The binder covers a mostly helical patch near the N-terminus of its target, a SEL1-like repeat protein from Bradyrhizobium. The patch is hydrophobic, with polar and charged residues along its rim. Every structure and binding outcome here is computed, and none has been measured in an experiment.

Target sequence: MPAIRLFRPLAETGNAKAQHLVGVMYRKGQGVARNSARAFMWLSLAARRGDARAKAELQQVSQAMSPQEISQAGEMVQTCEASNYRACEY

Starting minibinder, 77 residues: MSEEELEDLEAEIDILTEIYEAGFVSSNPFIPPSPKERAVRNVVEEVKKILERAKEEGIPIEKLERKFEKLEKLVSQ

Co-folded model of the target and the binder:
Amino acid sequence: MPAIRLFRPLAETGNAKAQHLVGVMYRKGQGVARNSARAFMWLSLAARRGDARAKAELQQVSQAMSPQEISQAGEMVQTCEASNYRACEY
Amino acid sequence: MSEEELEDLEAEIDILTEIYEAGFVSSNPFIPPSPKERAVRNVVEEVKKILERAKEEGIPIEKLERKFEKLEKLVSQ
């Protein structure tokens, strides 16, 4: 059962634990294609809310990303938050 | 059912409980649920189905059942 279908709606409520778990699933490709920009975005959201595991995971994900990918992921974070988590995976 | 799947299920129940305790999902019967509230309620129903299947398979899930009962009380308020 791909757990991301059951966690993503919870991450979209703003819950930091769910955001951390979804970020990890994108980093590892668990039930979804691996996607570093989406992993960075969800982990950044969780880290901003104080999730210590998300901060450690964010460092690991960023090592695999180009500066352009990090810039793009940063824009995704802002769009996601500004939309109250309605526009997070673009 | 694997140990990893049980851990994910426990995390899901705990997160759902946090969401309902924070008041994110309205319990007001006169206000229709938003698409996000409906999606969260669908997750609760999926978790219930998974727990029922695990129980039918003889997996010891008493801890998860107790957590889910607490969640159901919050959902029904």

The binder's first helix lays Ala11, Glu12, Ile15, Leu16 and Ile19 across the patch formed by target Leu6, Phe7 and Leu10, while its Glu18 meets target Asn15 and Lys17. A loop contributes binder Phe24, and the second helix adds Lys36, Val40, Val43 and Glu46. Mutations always refer to the binder. Each candidate is built on and compared with the working design, the best so far.

Problem: Predict the direction in which I19T/V43M shifts affinity for the target.

Solution: Downward; predicted affinity drops sharply. Binder Ile19 packs against target Leu10, Thr13 and Asn15, and binder Val43 against target Leu6, Pro9 and Leu10. The candidate has no reliable bound structure. Threonine may offer too little hydrophobic surface, or methionine may be too long, but the pair cannot tell us which.

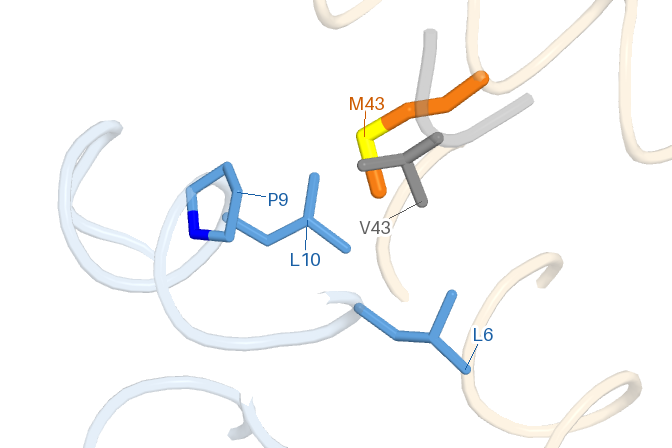
V43M beside target Leu6, Pro9 and Leu10, with the old side chain gray, the new one orange and target residues blue. Each close-up shows one of several predicted models, with close polar atoms joined by dashes; the description keeps to bonds found in a majority of the models.

Problem: Determine whether binding rises after E5R/E12Q.

Solution: Yes, predicted binding rises greatly, and this becomes the working design. Binder Arg5 grazes target Leu6, where Glu5 grazed target Met1. Binder Gln12 keeps the glutamate's packing on target Leu6 and Phe7 but leaves Leu10, and binder Asp8 now rests on target Ala3 and Phe7. Removing a charge from a hydrophobic surface plausibly helps, although neither mutation can be credited separately.

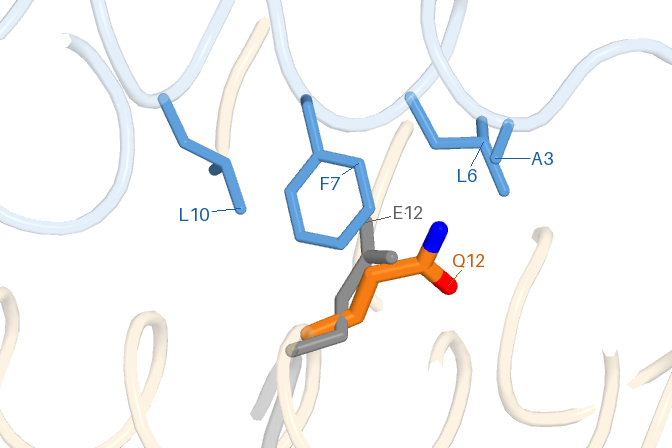
E12Q with target Ala3, Leu6, Phe7 and Leu10.

Problem: Is the F24Y/E46Y candidate better, worse or the same as the working design for binding the target?

Solution: Much worse, by prediction. In the working design, binder Phe24 lies on target Thr13 and binder Glu46 on target Leu6. With tyrosine at both positions, the complex cannot be modelled with confidence, and either change could be responsible.

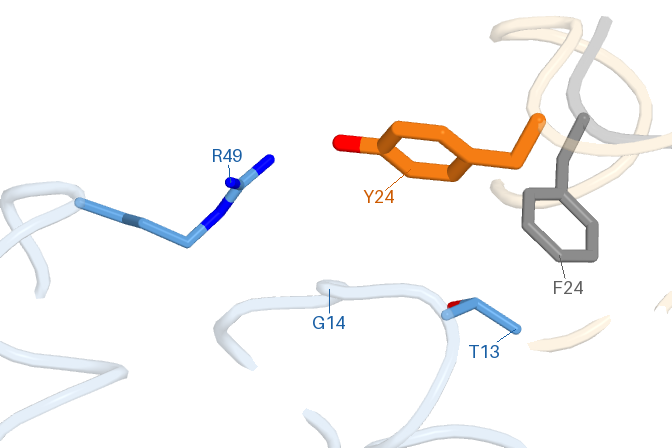
F24Y overlaid on the working design's pose, near target Thr13, Gly14 and Arg49.

Problem: Predict which way F24L moves affinity.

Solution: Downward; affinity is expected to fall steeply. Binder Phe24 packs on target Thr13, whereas leucine loses that contact and only brushes target Asn15. Both side chains are hydrophobic, so the loop probably needs the reach or flat face of an aromatic ring.

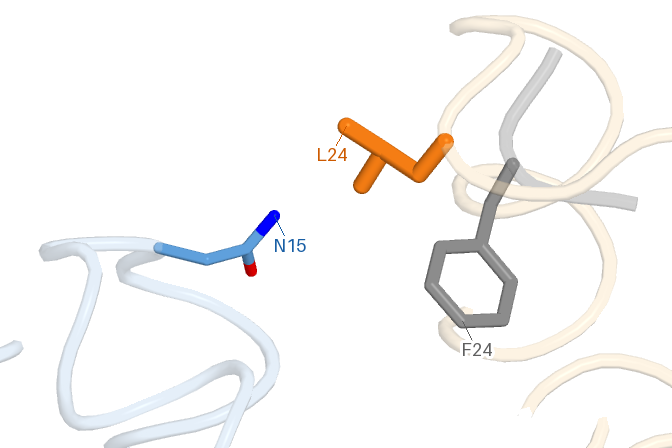
F24L near target Asn15, with the earlier binder overlaid on the new pose.

Problem: Determine whether binding rises after I15F.

Solution: No, computed binding falls a long way. Binder Ile15 sits at the heart of the interface, among target Phe7, Leu10, Asn15, Lys17 and Ala18. Phenylalanine yields no dependable pose, likely because so enclosed a site has no room for a rigid ring.

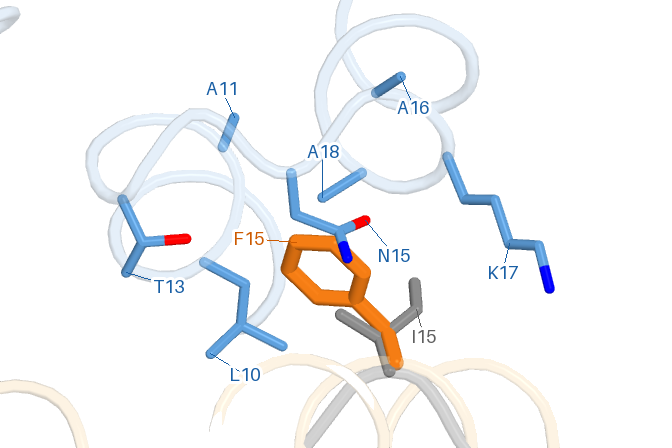
I15F overlaid on the working design's pose, among target Leu10, Asn15, Lys17 and Ala18.

Problem: Is E46Y on its own better, worse or the same for binding?

Solution: Far worse in the prediction. Tyrosine packs on target Leu6 as the glutamate does, but binder Asp8 loses target Ala3, binder Val43 loses target Pro9, and binder Lys36 comes near the like-charged target Arg86. The ring may nudge the binder out of its seat. This mutation could account for the F24Y/E46Y result by itself.

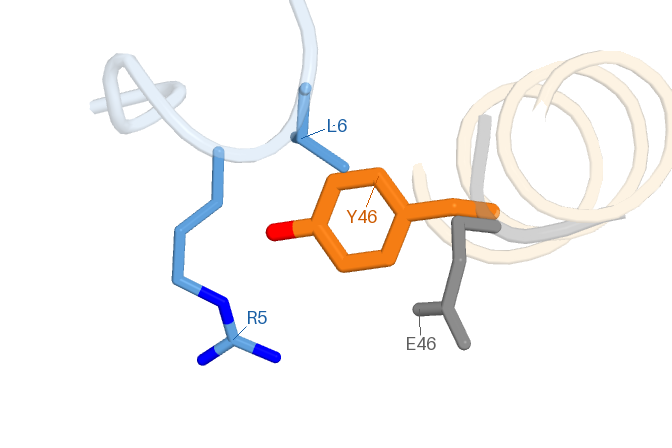
E46Y beside target Arg5 and Leu6.

Problem: Predict the direction in which E18Y/I19L shifts affinity.

Solution: Downward; modelled affinity drops heavily, and no trustworthy pose emerges. Binder Glu18 makes a hydrogen bond to target Asn15 and a salt bridge with target Lys17, while binder Ile19 packs nearby on target Leu10, Thr13 and Asn15. Tyrosine cannot supply the salt bridge, a plausible cause, but leucine also changes the shape of the neighboring position.

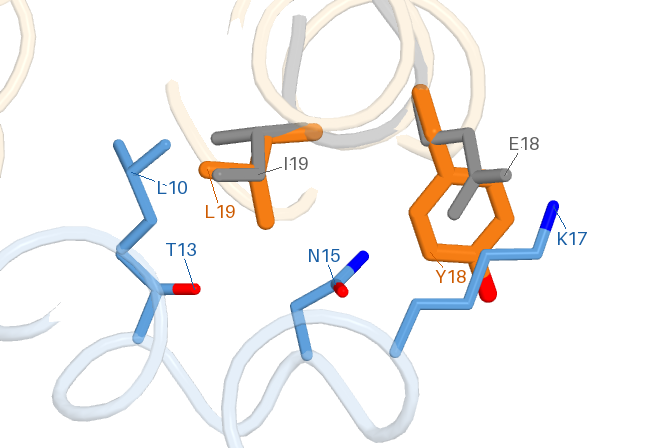
E18Y/I19L overlaid on the working design's pose, with target Leu10, Thr13, Asn15 and Lys17.

Problem: Determine whether binding rises after E18D/K36N.

Solution: No, it is predicted to fall sharply, and the binder's placement becomes uncertain. Binder Lys36 hydrogen-bonds to the backbone of target Glu12 and Asn84 and leans on target Tyr85. Asparagine is much shorter, and aspartate keeps the charge of binder Glu18 with less reach toward target Asn15 and Lys17. Either shortening could break a polar anchor.

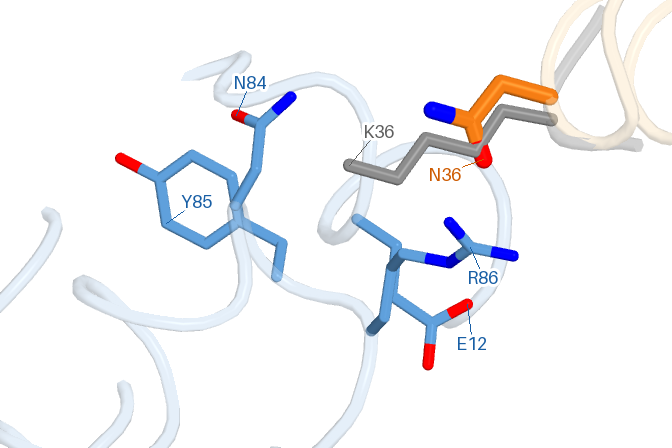
K36N overlaid on the working design's pose, near target Glu12, Asn84, Tyr85 and Arg86.

Problem: Does I15E/E18W bind better, worse or the same as the working design?

Solution: Much worse, as computed, with no credible bound arrangement. Glutamate puts a charge where binder Ile15 nestles against target Phe7 and Leu10, and tryptophan removes the acid that pairs with target Lys17. Both changes look costly, though their shares are unknown.

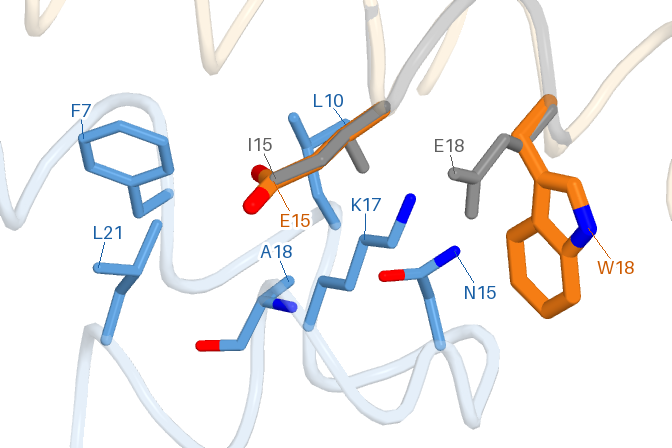
I15E/E18W overlaid on the working design's pose, with target Phe7, Leu10, Asn15, Lys17, Ala18 and Leu21.

Problem: Predict which way Q12L moves affinity.

Solution: Upward; predicted affinity rises, and the working design now carries Leu12 along with Arg5. Leucine touches target Leu6 and Phe7, just as glutamine does. The gain therefore probably comes from chemistry, since a hydrocarbon side chain covers these nonpolar residues without taking an amide away from water.

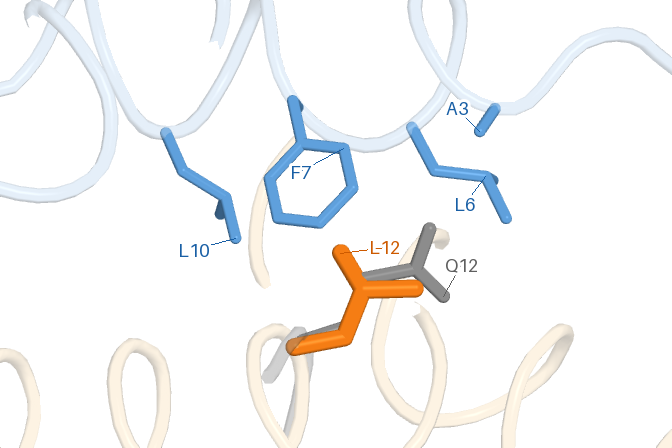
Q12L with target Ala3, Leu6, Phe7 and Leu10.

Problem: Determine whether binding rises after F24Y/R38N.

Solution: No, predicted binding stays about level, so the working design stands. Binder Tyr24 keeps the ring's contact with target Thr13, and binder position 38 has no lasting target contact as either arginine or asparagine. Binder Lys36 gains packing on target Glu12 while binder Asp8 loses target Ala3, with no clear net effect.

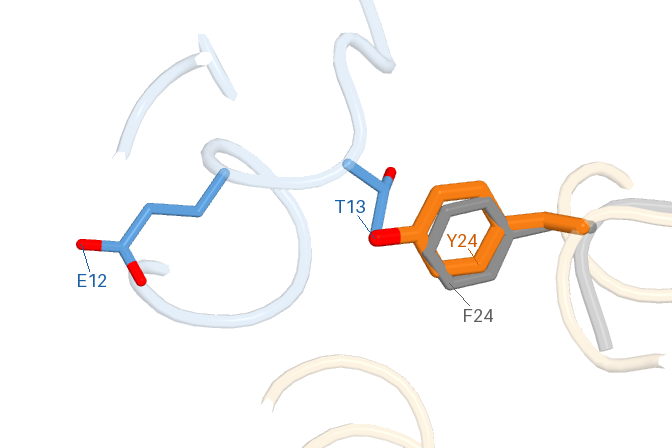
F24Y, from the F24Y/R38N candidate, near target Glu12 and Thr13.

Problem: Is F24Y alone better, worse or the same for binding?

Solution: About the same, by prediction, and it is not carried forward. Tyrosine lies on target Thr13 as phenylalanine does. Set beside F24L, this suggests that the ring matters and the added hydroxyl makes little difference.

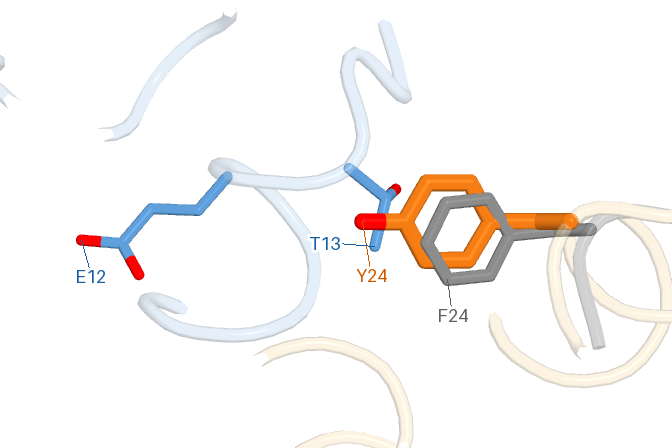
F24Y alone, near target Glu12 and Thr13.

Problem: Predict the direction in which I19S shifts affinity.

Solution: Downward; affinity is expected to drop. Serine only skims target Thr13 and Asn15 and no longer reaches target Leu10, which also loses contact with binder Val43. A small polar side chain seems to leave this edge of the patch underfilled, as threonine may have done earlier.

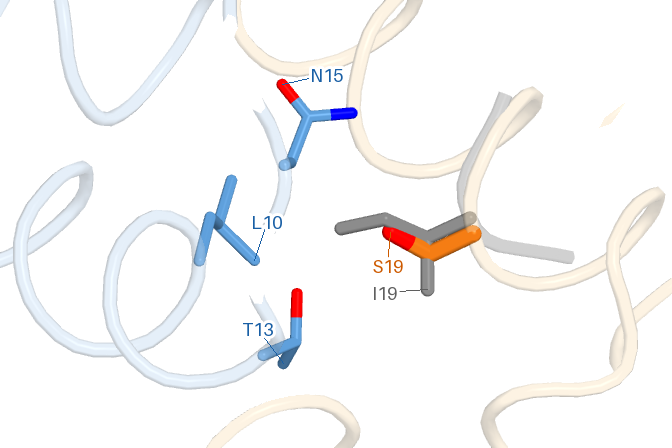
I19S with target Leu10, Thr13 and Asn15.

Problem: Determine whether binding rises after E4A/L12K.

Solution: No, computed binding falls steeply, and no convincing complex forms. Binder Glu4 hardly reaches target Gln30, whereas binder Leu12 packs on target Leu6 and Phe7. A charged lysine against that hydrophobic pair is the likelier cause, although it is not tested alone.

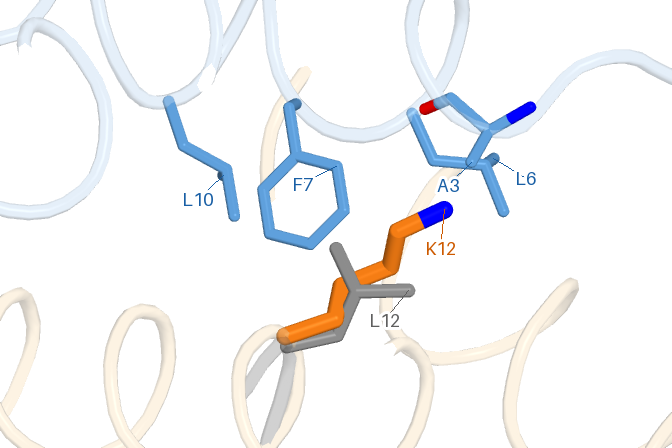
L12K overlaid on the working design's pose, with target Ala3, Leu6, Phe7 and Leu10.

Problem: Is K36R better, worse or the same as the working design?

Solution: Roughly the same in the prediction, so lysine stays. Arginine preserves the hydrogen bonds to the backbone of target Glu12 and Asn84 and, like lysine, sits near the positive target Arg86. Either long hydrogen-bond donor appears to serve.

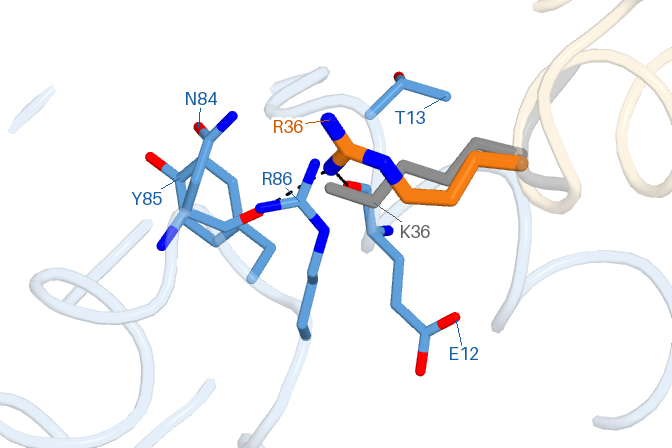
K36R with target Glu12, Thr13, Asn84, Tyr85 and Arg86.

Problem: Predict which way I19L moves affinity.

Solution: Neither direction; predicted affinity is essentially unchanged, and isoleucine stays. Leucine holds on to target Thr13 but gives up Leu10 and Asn15, so the contacts alone do not explain the tie. Similar hydrophobic bulk may be enough. This points to E18Y as the trouble in E18Y/I19L, although that candidate was built on an earlier working design.

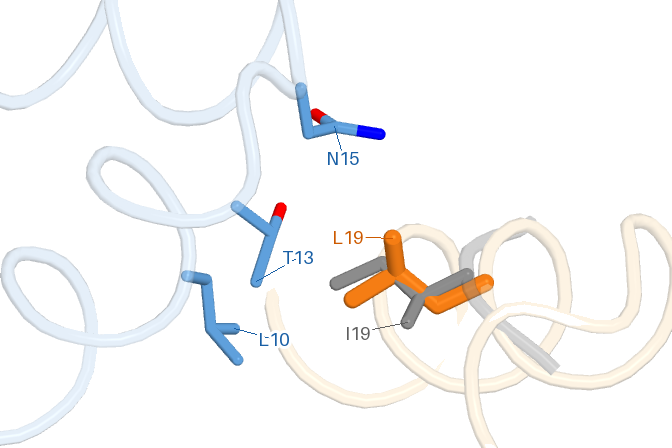
I19L with target Leu10, Thr13 and Asn15.

Problem: Determine whether binding rises after D8Q/R41L.

Solution: No, modelled binding stays about flat, and neither mutation is kept. Binder Gln8 retains the aspartate's packing on target Phe7 but loses Ala3, while binder position 41 makes no steady contact before or after. The touch on target Ala3 looks dispensable.

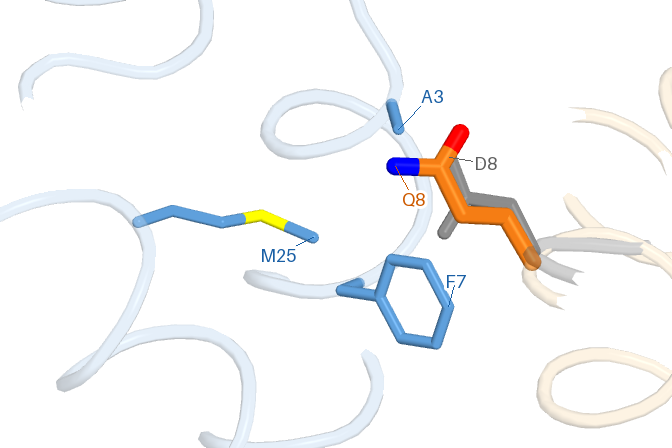
D8Q with target Ala3, Phe7 and Met25.

The best design overall is the Q12L candidate, which differs from the start by E5R/E12L. It is predicted to bind far better than the starting design, with a confidently modelled interface.

Final sequence: MSEERLEDLEALIDILTEIYEAGFVSSNPFIPPSPKERAVRNVVEEVKKILERAKEEGIPIEKLERKFEKLEKLVSQ

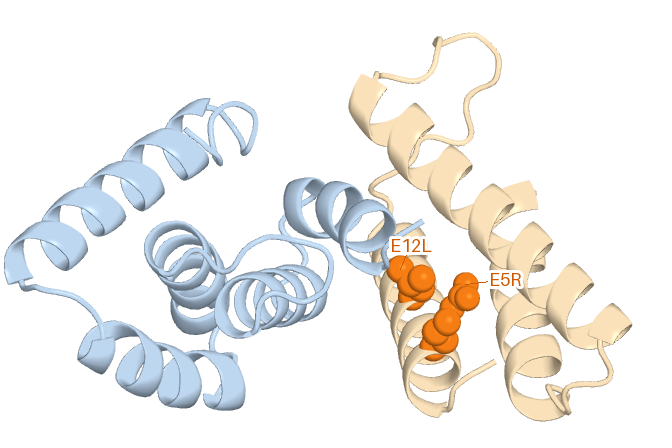
The whole final complex, with the target pale blue, the binder pale orange and the side chains that differ from the start as orange spheres.

The predictions favor a binder that covers target Leu6, Phe7 and Leu10 with well-fitted aliphatic side chains. That means leucine at binder position 12, isoleucine at 15 and isoleucine or leucine at 19, supported by Ala11, Leu16, Val40 and Val43. At binder position 24, they favor a phenylalanine or tyrosine ring on target Thr13. Around the rim, they favor keeping binder Glu18 paired with target Asn15 and Lys17, and lysine or arginine at binder position 36 reaching the backbone of target Glu12 and Asn84. The case for Glu18 rests only on paired mutations.

The predictions argue against phenylalanine at binder position 15, tyrosine at 46, leucine at 24 and serine at 19. Less directly, they also argue against a charge at 12 or 15 and against shortening the polar anchors at 18 and 36.